# Mutating an antibody Fv against the copper chaperone CopZ

Target, CopZ from Sphingobacteriaceae: MVAVFKTNAEFRRDAMKIIQLLSGAYQGFTVSIDQEDEDRILRVEGDFFDVEDIINLLRYYGFNCVYFPCDW

Starting Fv: VH: QVQLVQSGAEVKKPGASVKVSCKASGYHNEEYFEHWVRQAPGQGLEYMGWIDPEEGTTNYAQKFQGRVTMTRDTSISTVYMEVRRLRSDDTAVYYCATFGPDSDVWGQGTLVTVSS VL: DIVMTQSPSSLSASVGDRVTITCRASQNSIPLMHWYQHEPGKAPKLLIYANGFLQGGVTSRFSGSGSGTDFTLTISTLQPEDFATYYCLQFSISSPTFGGGTKVDIK

Predicted complex (target, then binder):
Amino acid sequence: MVAVFKTNAEFRRDAMKIIQLLSGAYQGFTVSIDQEDEDRILRVEGDFFDVEDIINLLRYYGFNCVYFPCDW
Amino acid sequence: QVQLVQSGAEVKKPGASVKVSCKASGYHNEEYFEHWVRQAPGQGLEYMGWIDPEEGTTNYAQKFQGRVTMTRDTSISTVYMEVRRLRSDDTAVYYCATFGPDSDVWGQGTLVTVSS
Amino acid sequence: DIVMTQSPSSLSASVGDRVTITCRASQNSIPLMHWYQHEPGKAPKLLIYANGFLQGGVTSRFSGSGSGTDFTLTISTLQPEDFATYYCLQFSISSPTFGGGTKVDIK
Repeated sequence: MVAVFKTNAEFRRDAMKIIQLLSGAYQGFTVSIDQEDEDRILRVEGDFFDVEDIINLLRYYGFNCVYFPCDW
Repeated sequence: QVQLVQSGAEVKKPGASVKVSCKASGYHNEEYFEHWVRQAPGQGLEYMGWIDPEEGTTNYAQKFQGRVTMTRDTSISTVYMEVRRLRSDDTAVYYCATFGPDSDVWGQGTLVTVSS
Repeated sequence: DIVMTQSPSSLSASVGDRVTITCRASQNSIPLMHWYQHEPGKAPKLLIYANGFLQGGVTSRFSGSGSGTDFTLTISTLQPEDFATYYCLQFSISSPTFGGGTKVDIK
């Protein structure tokens, strides 16, 4: 399962913290943020997961994100 | 700098209610969840629940389900935590907190004493 | 709710000792483990977040490890300022929970 989010991460330290938090919560998942994209795109790939759980987890730590639903 | 300032200490009788306020100041991101934690005398920290101040949604720890209500007033950046049907074992220091990307911010604590 | 079983509940150690504190979760639900130091009359201080990442400004004498249900906080060389109570906190979206705490007394 792959999900893509637009984030409010403004600095490299923010992106690193987001990746660390998600990698700790979703062990074995692939998590990345495109720092050079204006939207700071967060990509999460792994087993079955709830997109809303990711949104709420990030808001819990003070990060906003907007889910980009993919048409499959 | 984000600061959380809580309302003052309270003394209540069993069966009453208490409502503790937590006012945020100086922070630029009002999207942080506000968490509530308590510590009874001689006991450890006990998690109570959280509120999303932007949407007003809440989640309460099982022990407090049905007795705790958290609300917010976004116009004054304030969250309220109410415990109803107080018992003597609800005597504790109650804390609000936010968990930001760089640091946690904790209120100063509010002592609530429930005495019969 | 997830129950956190923290051990030991208290310990006494000398300056320079290696101290190990453990937490066990009752189930695996978003296993995001944090470790806090708490002194009476002060706010809890975050030491370790997300299972093993050191919080900025925290001495590297503290380290965290573990996964799944079993997690460990280690103080490599105990110092006088480490006299406090330590708590694990699991963060799951539905219901974060604290361990029972470990009081560390320095002889």

The site was largely helical. Target R59, Y60 and G62 faced the heavy chain, while K17, Q20, L21, A25 and Y61 faced the light chain. Antibody residues are numbered sequentially along each chain. Nothing was tested experimentally, and all structures and effects on binding were computed.

## Round 1: light-chain F91Y and P96E

Together, these CDR-L3 mutations were predicted to be beneficial. F91 had rested against target Y60 and Y61, whereas Y91 met L57 and Y60. E96 packed against Y60, which proline had only grazed, and heavy-chain F99 gained a backbone hydrogen bond with target G62. Closer enclosure of Y60 may explain the gain. Both mutations were kept.

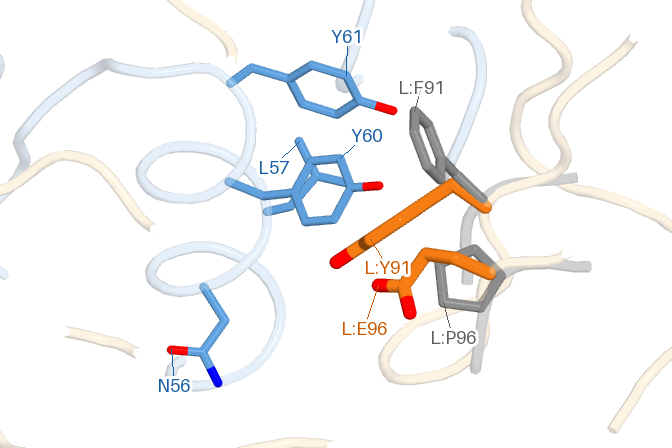
Light-chain F91Y and P96E near target L57, Y60 and Y61, with old side chains gray, new ones orange and target residues blue. Each close-up shows one of several predicted models, with close polar atoms joined by dashes; the description keeps to bonds found in a majority of the models.

## Round 2: heavy-chain F99M and light-chain A50V

This variant was a far poorer predicted binder and could not be placed reliably on the target. In CDR-H3, F99 had lain against target Y60, and in CDR-L2, A50 had touched L21. Losing the aromatic ring or crowding L21 could each have been responsible. Both mutations were discarded.

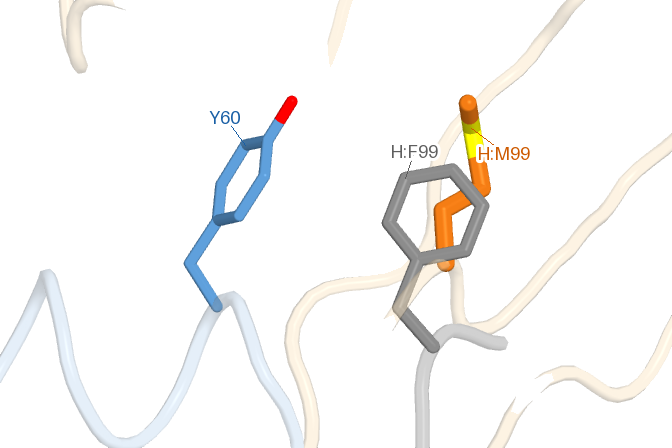
Heavy-chain F99M beside target Y60.

## Round 3: heavy-chain E31D and F33L, light-chain I93N

The combination came out ahead in the prediction. In CDR-H1, D31 made a backbone hydrogen bond to target R59, which E31 had only brushed, and L33 preserved phenylalanine's contacts with R59 and Y60. Light-chain N93 gave up isoleucine's contact with target D53.

Heavy-chain E30 and Y47 gained hydrogen bonds to R59 and Y60, respectively, and light-chain L32 reached L57. These additions perhaps outweighed the losses, which included heavy-chain W50's packing against Y60. All three mutations were carried forward.

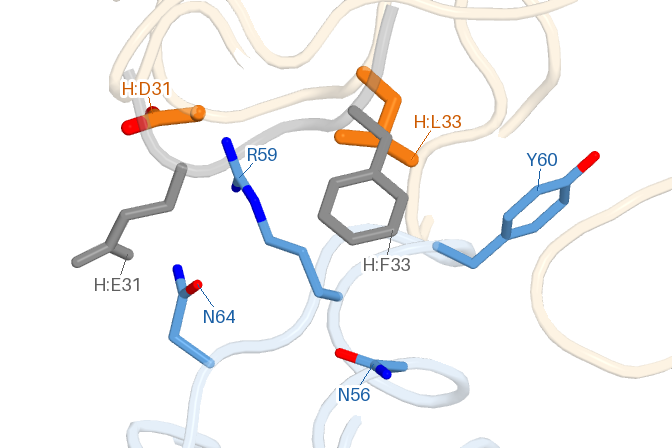
Heavy-chain F33L and E31D near target N56, R59, Y60 and N64.

## Round 4: heavy-chain W50Y, light-chain A50S and Y91S

These mutations were expected to hurt substantially. Light-chain Y91 had spanned target L57, Y60 and Y61, but serine scarcely reached Y60. Heavy-chain Y50 lacked even tryptophan's marginal contact with Y60. Although light-chain S50 hydrogen-bonded to the L21 backbone, the Fv shifted, and heavy-chain L33, Y47 and E54 lost contacts with Y60 or R59. Removing the ring at light-chain 91 was a plausible cause. None was retained.

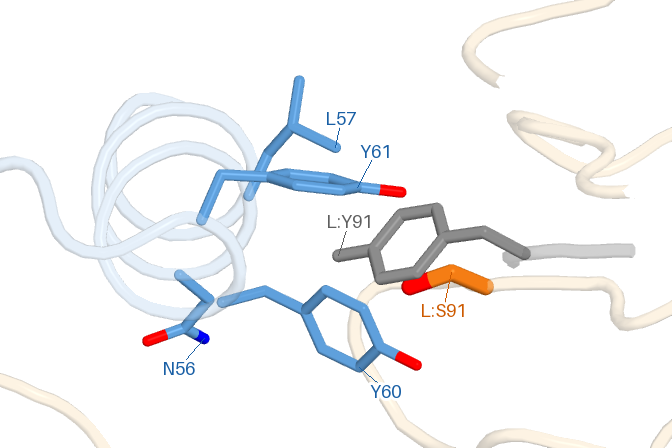
Light-chain Y91S near target N56, L57, Y60 and Y61.

## Round 5: heavy-chain D52S and light-chain N51M

The pair was predicted to be strongly deleterious and was dropped. No dependable binding geometry emerged. D52, in CDR-H2, had formed a salt bridge with target R59, whereas N51 had only skirted G24 and Q27. The missing negative charge therefore seemed the likelier explanation.

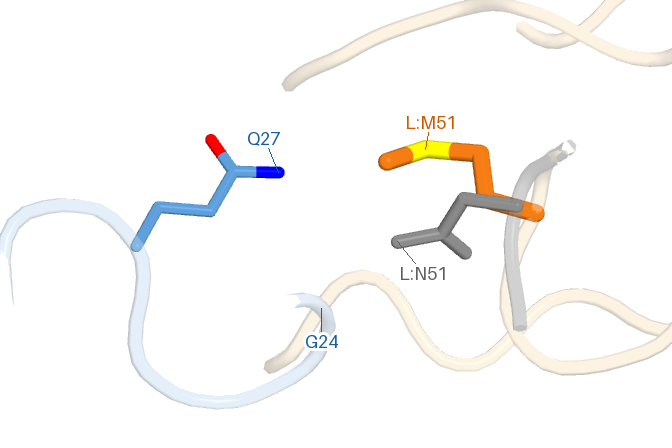
Light-chain N51M near target G24 and Q27, with the variant superimposed on the earlier design's pose.

## Round 6: heavy-chain Y32N and H35F, light-chain A50M

This variant fell far behind the best design so far in the prediction, with its position on the target unresolved. Heavy-chain Y32 had covered target G62, and H35 had adjoined Y60. Light-chain A50, against L21, had now been enlarged in three unfavorable variants, suggesting limited room, though it was never mutated alone. The mutations were set aside.

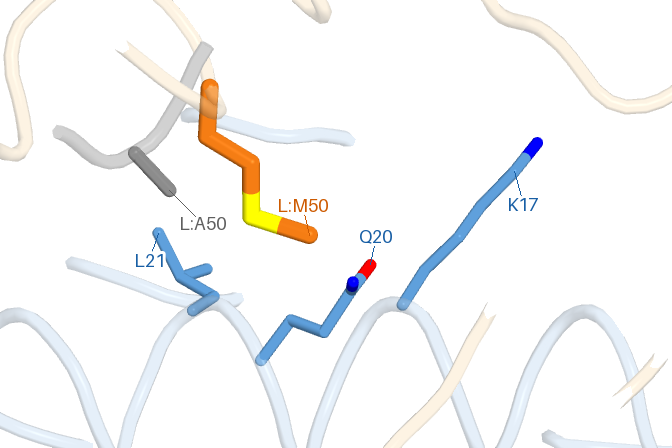
Light-chain A50M near target K17, Q20 and L21.

## Round 7: heavy-chain D31S, E54D and G100P

The result was a poorer predicted binder and was not kept. S31 lost the backbone hydrogen bond to target R59, as did neighboring E30. D54 retained glutamate's charge but not its salt bridge to R59, presumably because it was too short. In CDR-H3, proline lacked glycine's faint contact with Y61. The looser hold on R59 probably mattered most.

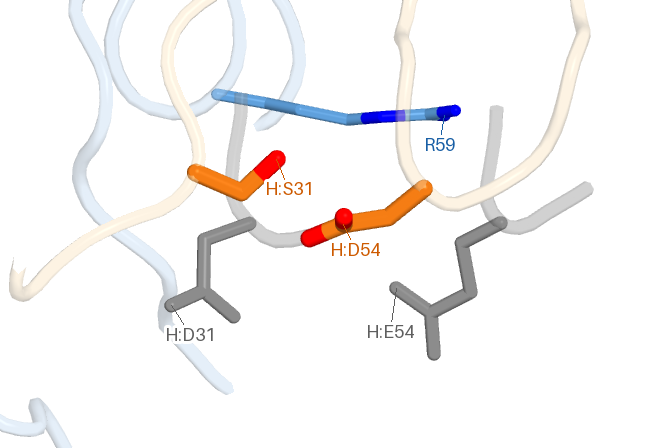
Heavy-chain D31S and E54D beside target R59.

## Round 8: light-chain H34F and Y91K

These mutations were expected to hurt severely and were rejected. The modelled complex was too uncertain to interpret. H34 had hydrogen-bonded to target Y61, which phenylalanine's side chain cannot do. Lysine replaced the Y91 ring with a flexible, charged chain, probably a poor match for L57, Y60 and Y61.

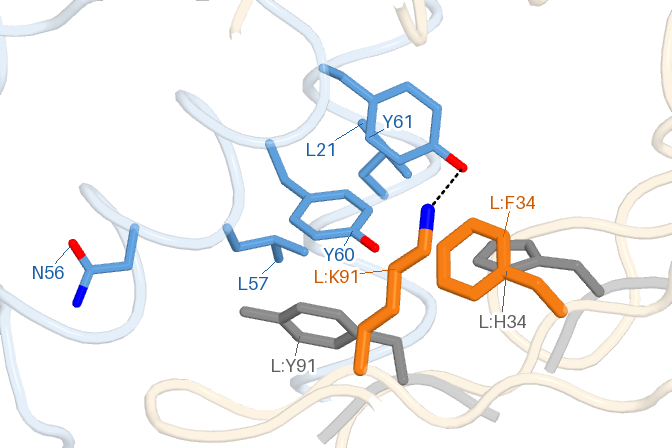
Light-chain Y91K and H34F near target L21, N56, L57, Y60 and Y61.

## Round 9: heavy-chain D52Y, light-chain L32D and F53E

This set was predicted to be highly deleterious, yielded no reliable pose and was discarded. In CDR-L1, L32 had occupied a largely nonpolar patch of target L21, G24, A25, L57 and Y61, where burying aspartate would likely be costly. The variant also removed the F53 ring from target Q20 and the heavy-chain D52 charge from R59.

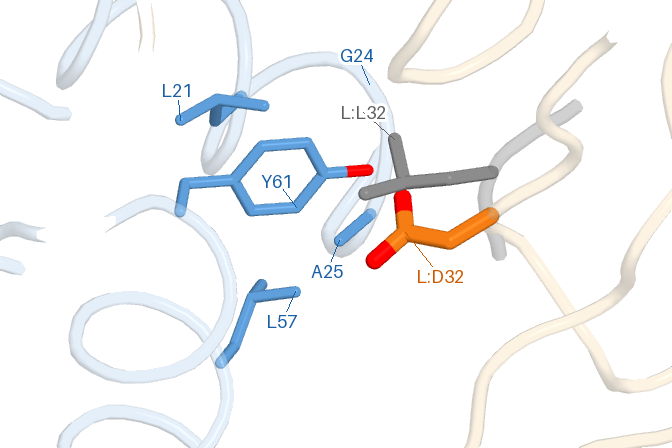
Light-chain L32D among target L21, G24, A25, L57 and Y61.

## Round 10: heavy-chain F99Y and light-chain S94M

This variant was a better predicted binder and became the best design so far. F99 had by then only grazed target Y60, Y61 and G62, but Y99 packed against both tyrosines. In CDR-L3, the longer M94 lay against N56 and Y60, which serine had hardly reached. Heavy-chain W50 regained Y60, while P101 lost its contacts with K17, G62 and F63. Fuller packing around the tyrosines apparently outweighed that loss.

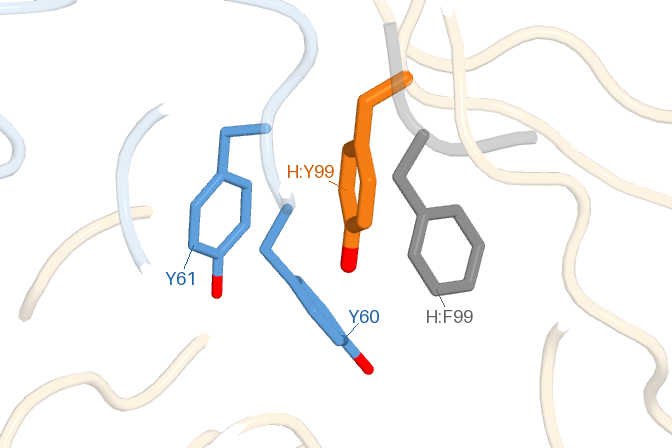
Heavy-chain F99Y beside target Y60 and Y61.

## Round 11: heavy-chain L33E and P101G

The pair came out far behind in the prediction and was abandoned. No trustworthy pose was obtained. Position 33 had contacted target Y60 as either phenylalanine or leucine, so a charged residue may have suited it poorly. P101 had only brushed D14, but glycine could have made CDR-H3 too flexible.

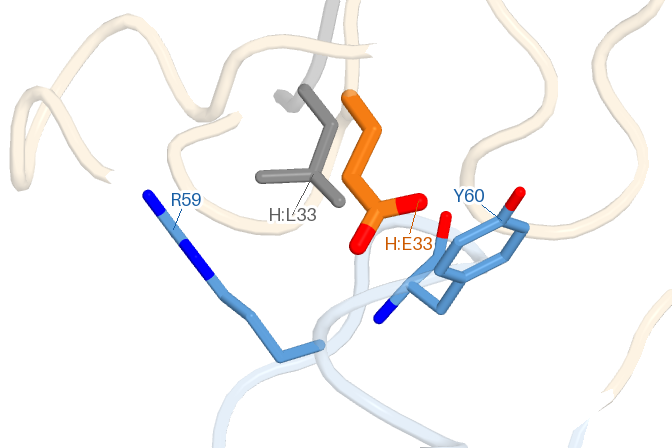
Heavy-chain L33E near target R59 and Y60, with the variant superimposed on the earlier design's pose.

## Round 12: heavy-chain T57E and light-chain F53Y

These mutations were predicted to be roughly neutral and were not adopted. T57 had made no lasting contact, whereas E57 formed a salt bridge with target R59. However, heavy-chain E30, D31 and E54 lost their bonds to that arginine, suggesting an exchange of partners without net gain. Light-chain Y53 rested against Q20, as phenylalanine had.

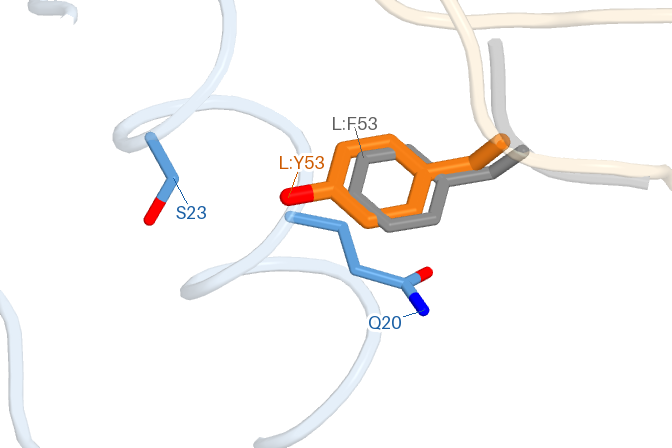
Light-chain F53Y near target Q20 and S23.

## Round 13: heavy-chain S103Q and light-chain L32I

This pair was expected to hurt and was not kept. I32 held target L21 and A25 but lost leucine's contacts with G24, L57 and Y61, suggesting that shape mattered as well as hydrophobicity. In CDR-H3, Q103 only skimmed K17, where serine had made no stable contact. Heavy-chain E30 and E54 also lost their bonds to R59.

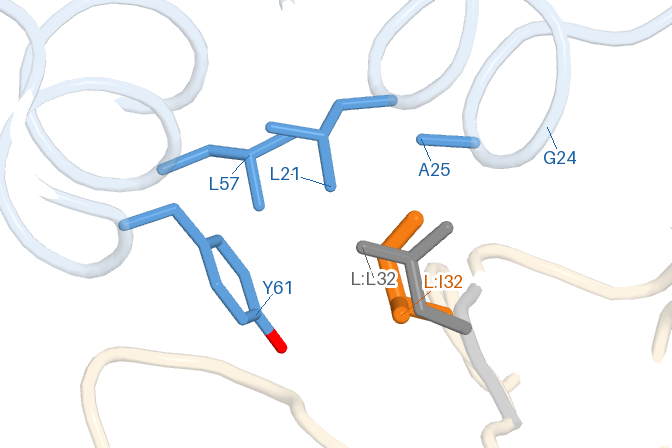
Light-chain L32I among target L21, G24, A25, L57 and Y61.

## Round 14: heavy-chain T57E and S103R, light-chain F53Y

This variant came out about level with the best design so far in the prediction and was not adopted. E57 and Y53 behaved as in round 12, with the same losses at R59. Unlike serine, R103 packed against target K17 and F63 and hydrogen-bonded to the Y61 backbone. Light-chain M94 also reached R59. Since S103R was the only difference from round 12, its extra contacts brought no clear predicted benefit.

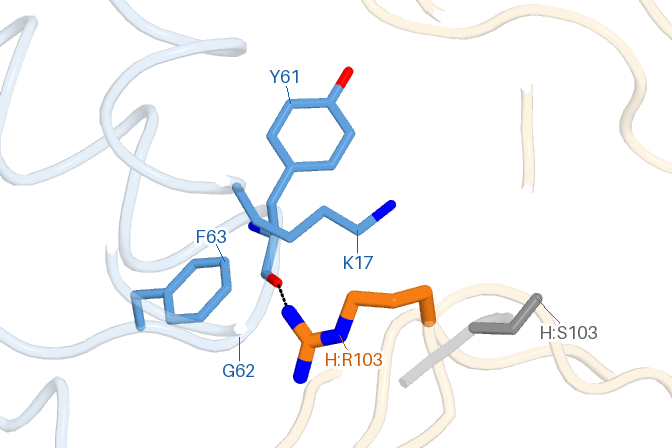
Heavy-chain S103R near target K17, Y61, G62 and F63.

## Round 15: heavy-chain N29F, Y32H and G100L

The combination was predicted to be essentially neutral and was not retained. H32 covered target G62 as tyrosine had, suggesting that a smaller ring sufficed. Positions 29 and 100 made no persistent target contact before or after mutation, although heavy-chain P101 regained F63.

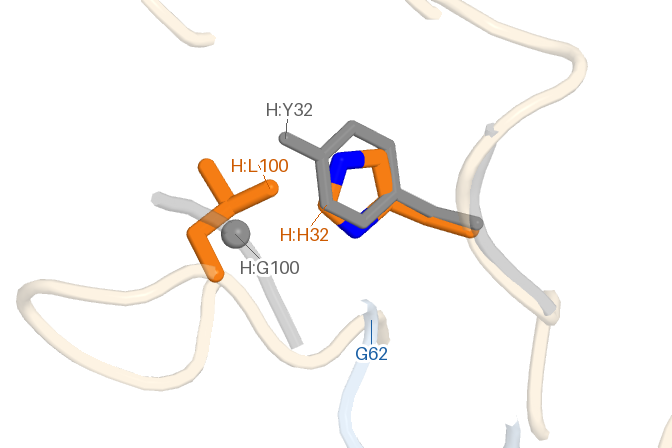
Heavy-chain Y32H and G100L near target G62.

## The best design

The round 10 design was the best overall and a far better predicted binder than the starting Fv, with a confidently modelled interface. It carried heavy-chain E31D, F33L and F99Y and light-chain F91Y, I93N, S94M and P96E.

Final Fv: VH: QVQLVQSGAEVKKPGASVKVSCKASGYHNEDYLEHWVRQAPGQGLEYMGWIDPEEGTTNYAQKFQGRVTMTRDTSISTVYMEVRRLRSDDTAVYYCATYGPDSDVWGQGTLVTVSS VL: DIVMTQSPSSLSASVGDRVTITCRASQNSIPLMHWYQHEPGKAPKLLIYANGFLQGGVTSRFSGSGSGTDFTLTISTLQPEDFATYYCLQYSNMSETFGGGTKVDIK

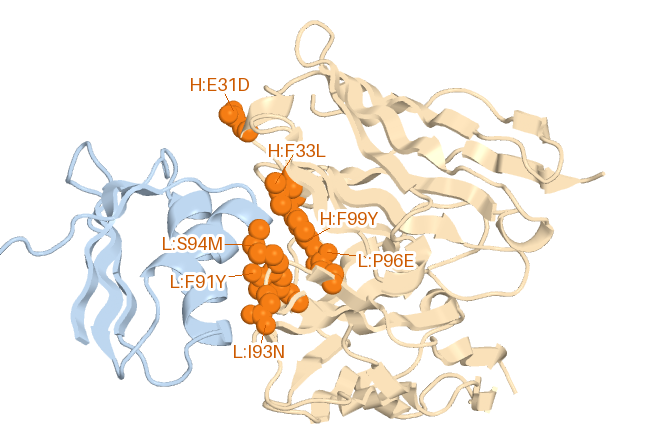
The final complex, with the target pale blue, the Fv pale orange and side chains that differ from the start as orange spheres.

## What the predictions favored

Because mutations came in groups, individual preferences were inferred. The predictions favored enclosing target Y60 and Y61 with tyrosines at heavy-chain 99 and light-chain 91, supported by nonpolar heavy-chain L33 and W50 and light-chain M94. Hydrogen bonds came from heavy-chain Y47 and light-chain E96 to Y60, and from light-chain H34 to Y61.

Target R59 was best served by acidic heavy-chain D52 and E54, with backbone hydrogen bonds from E30 and D31. The patch around target L21 suited leucine at light-chain 32 and a small alanine at 50. Rings at heavy-chain 32 and light-chain 53 covered target G62 and Q20, respectively.

The predictions disfavored variants that removed the central rings, put charges at heavy-chain 33 or light-chain 32, enlarged light-chain A50, or removed or shortened the acidic side chains facing R59.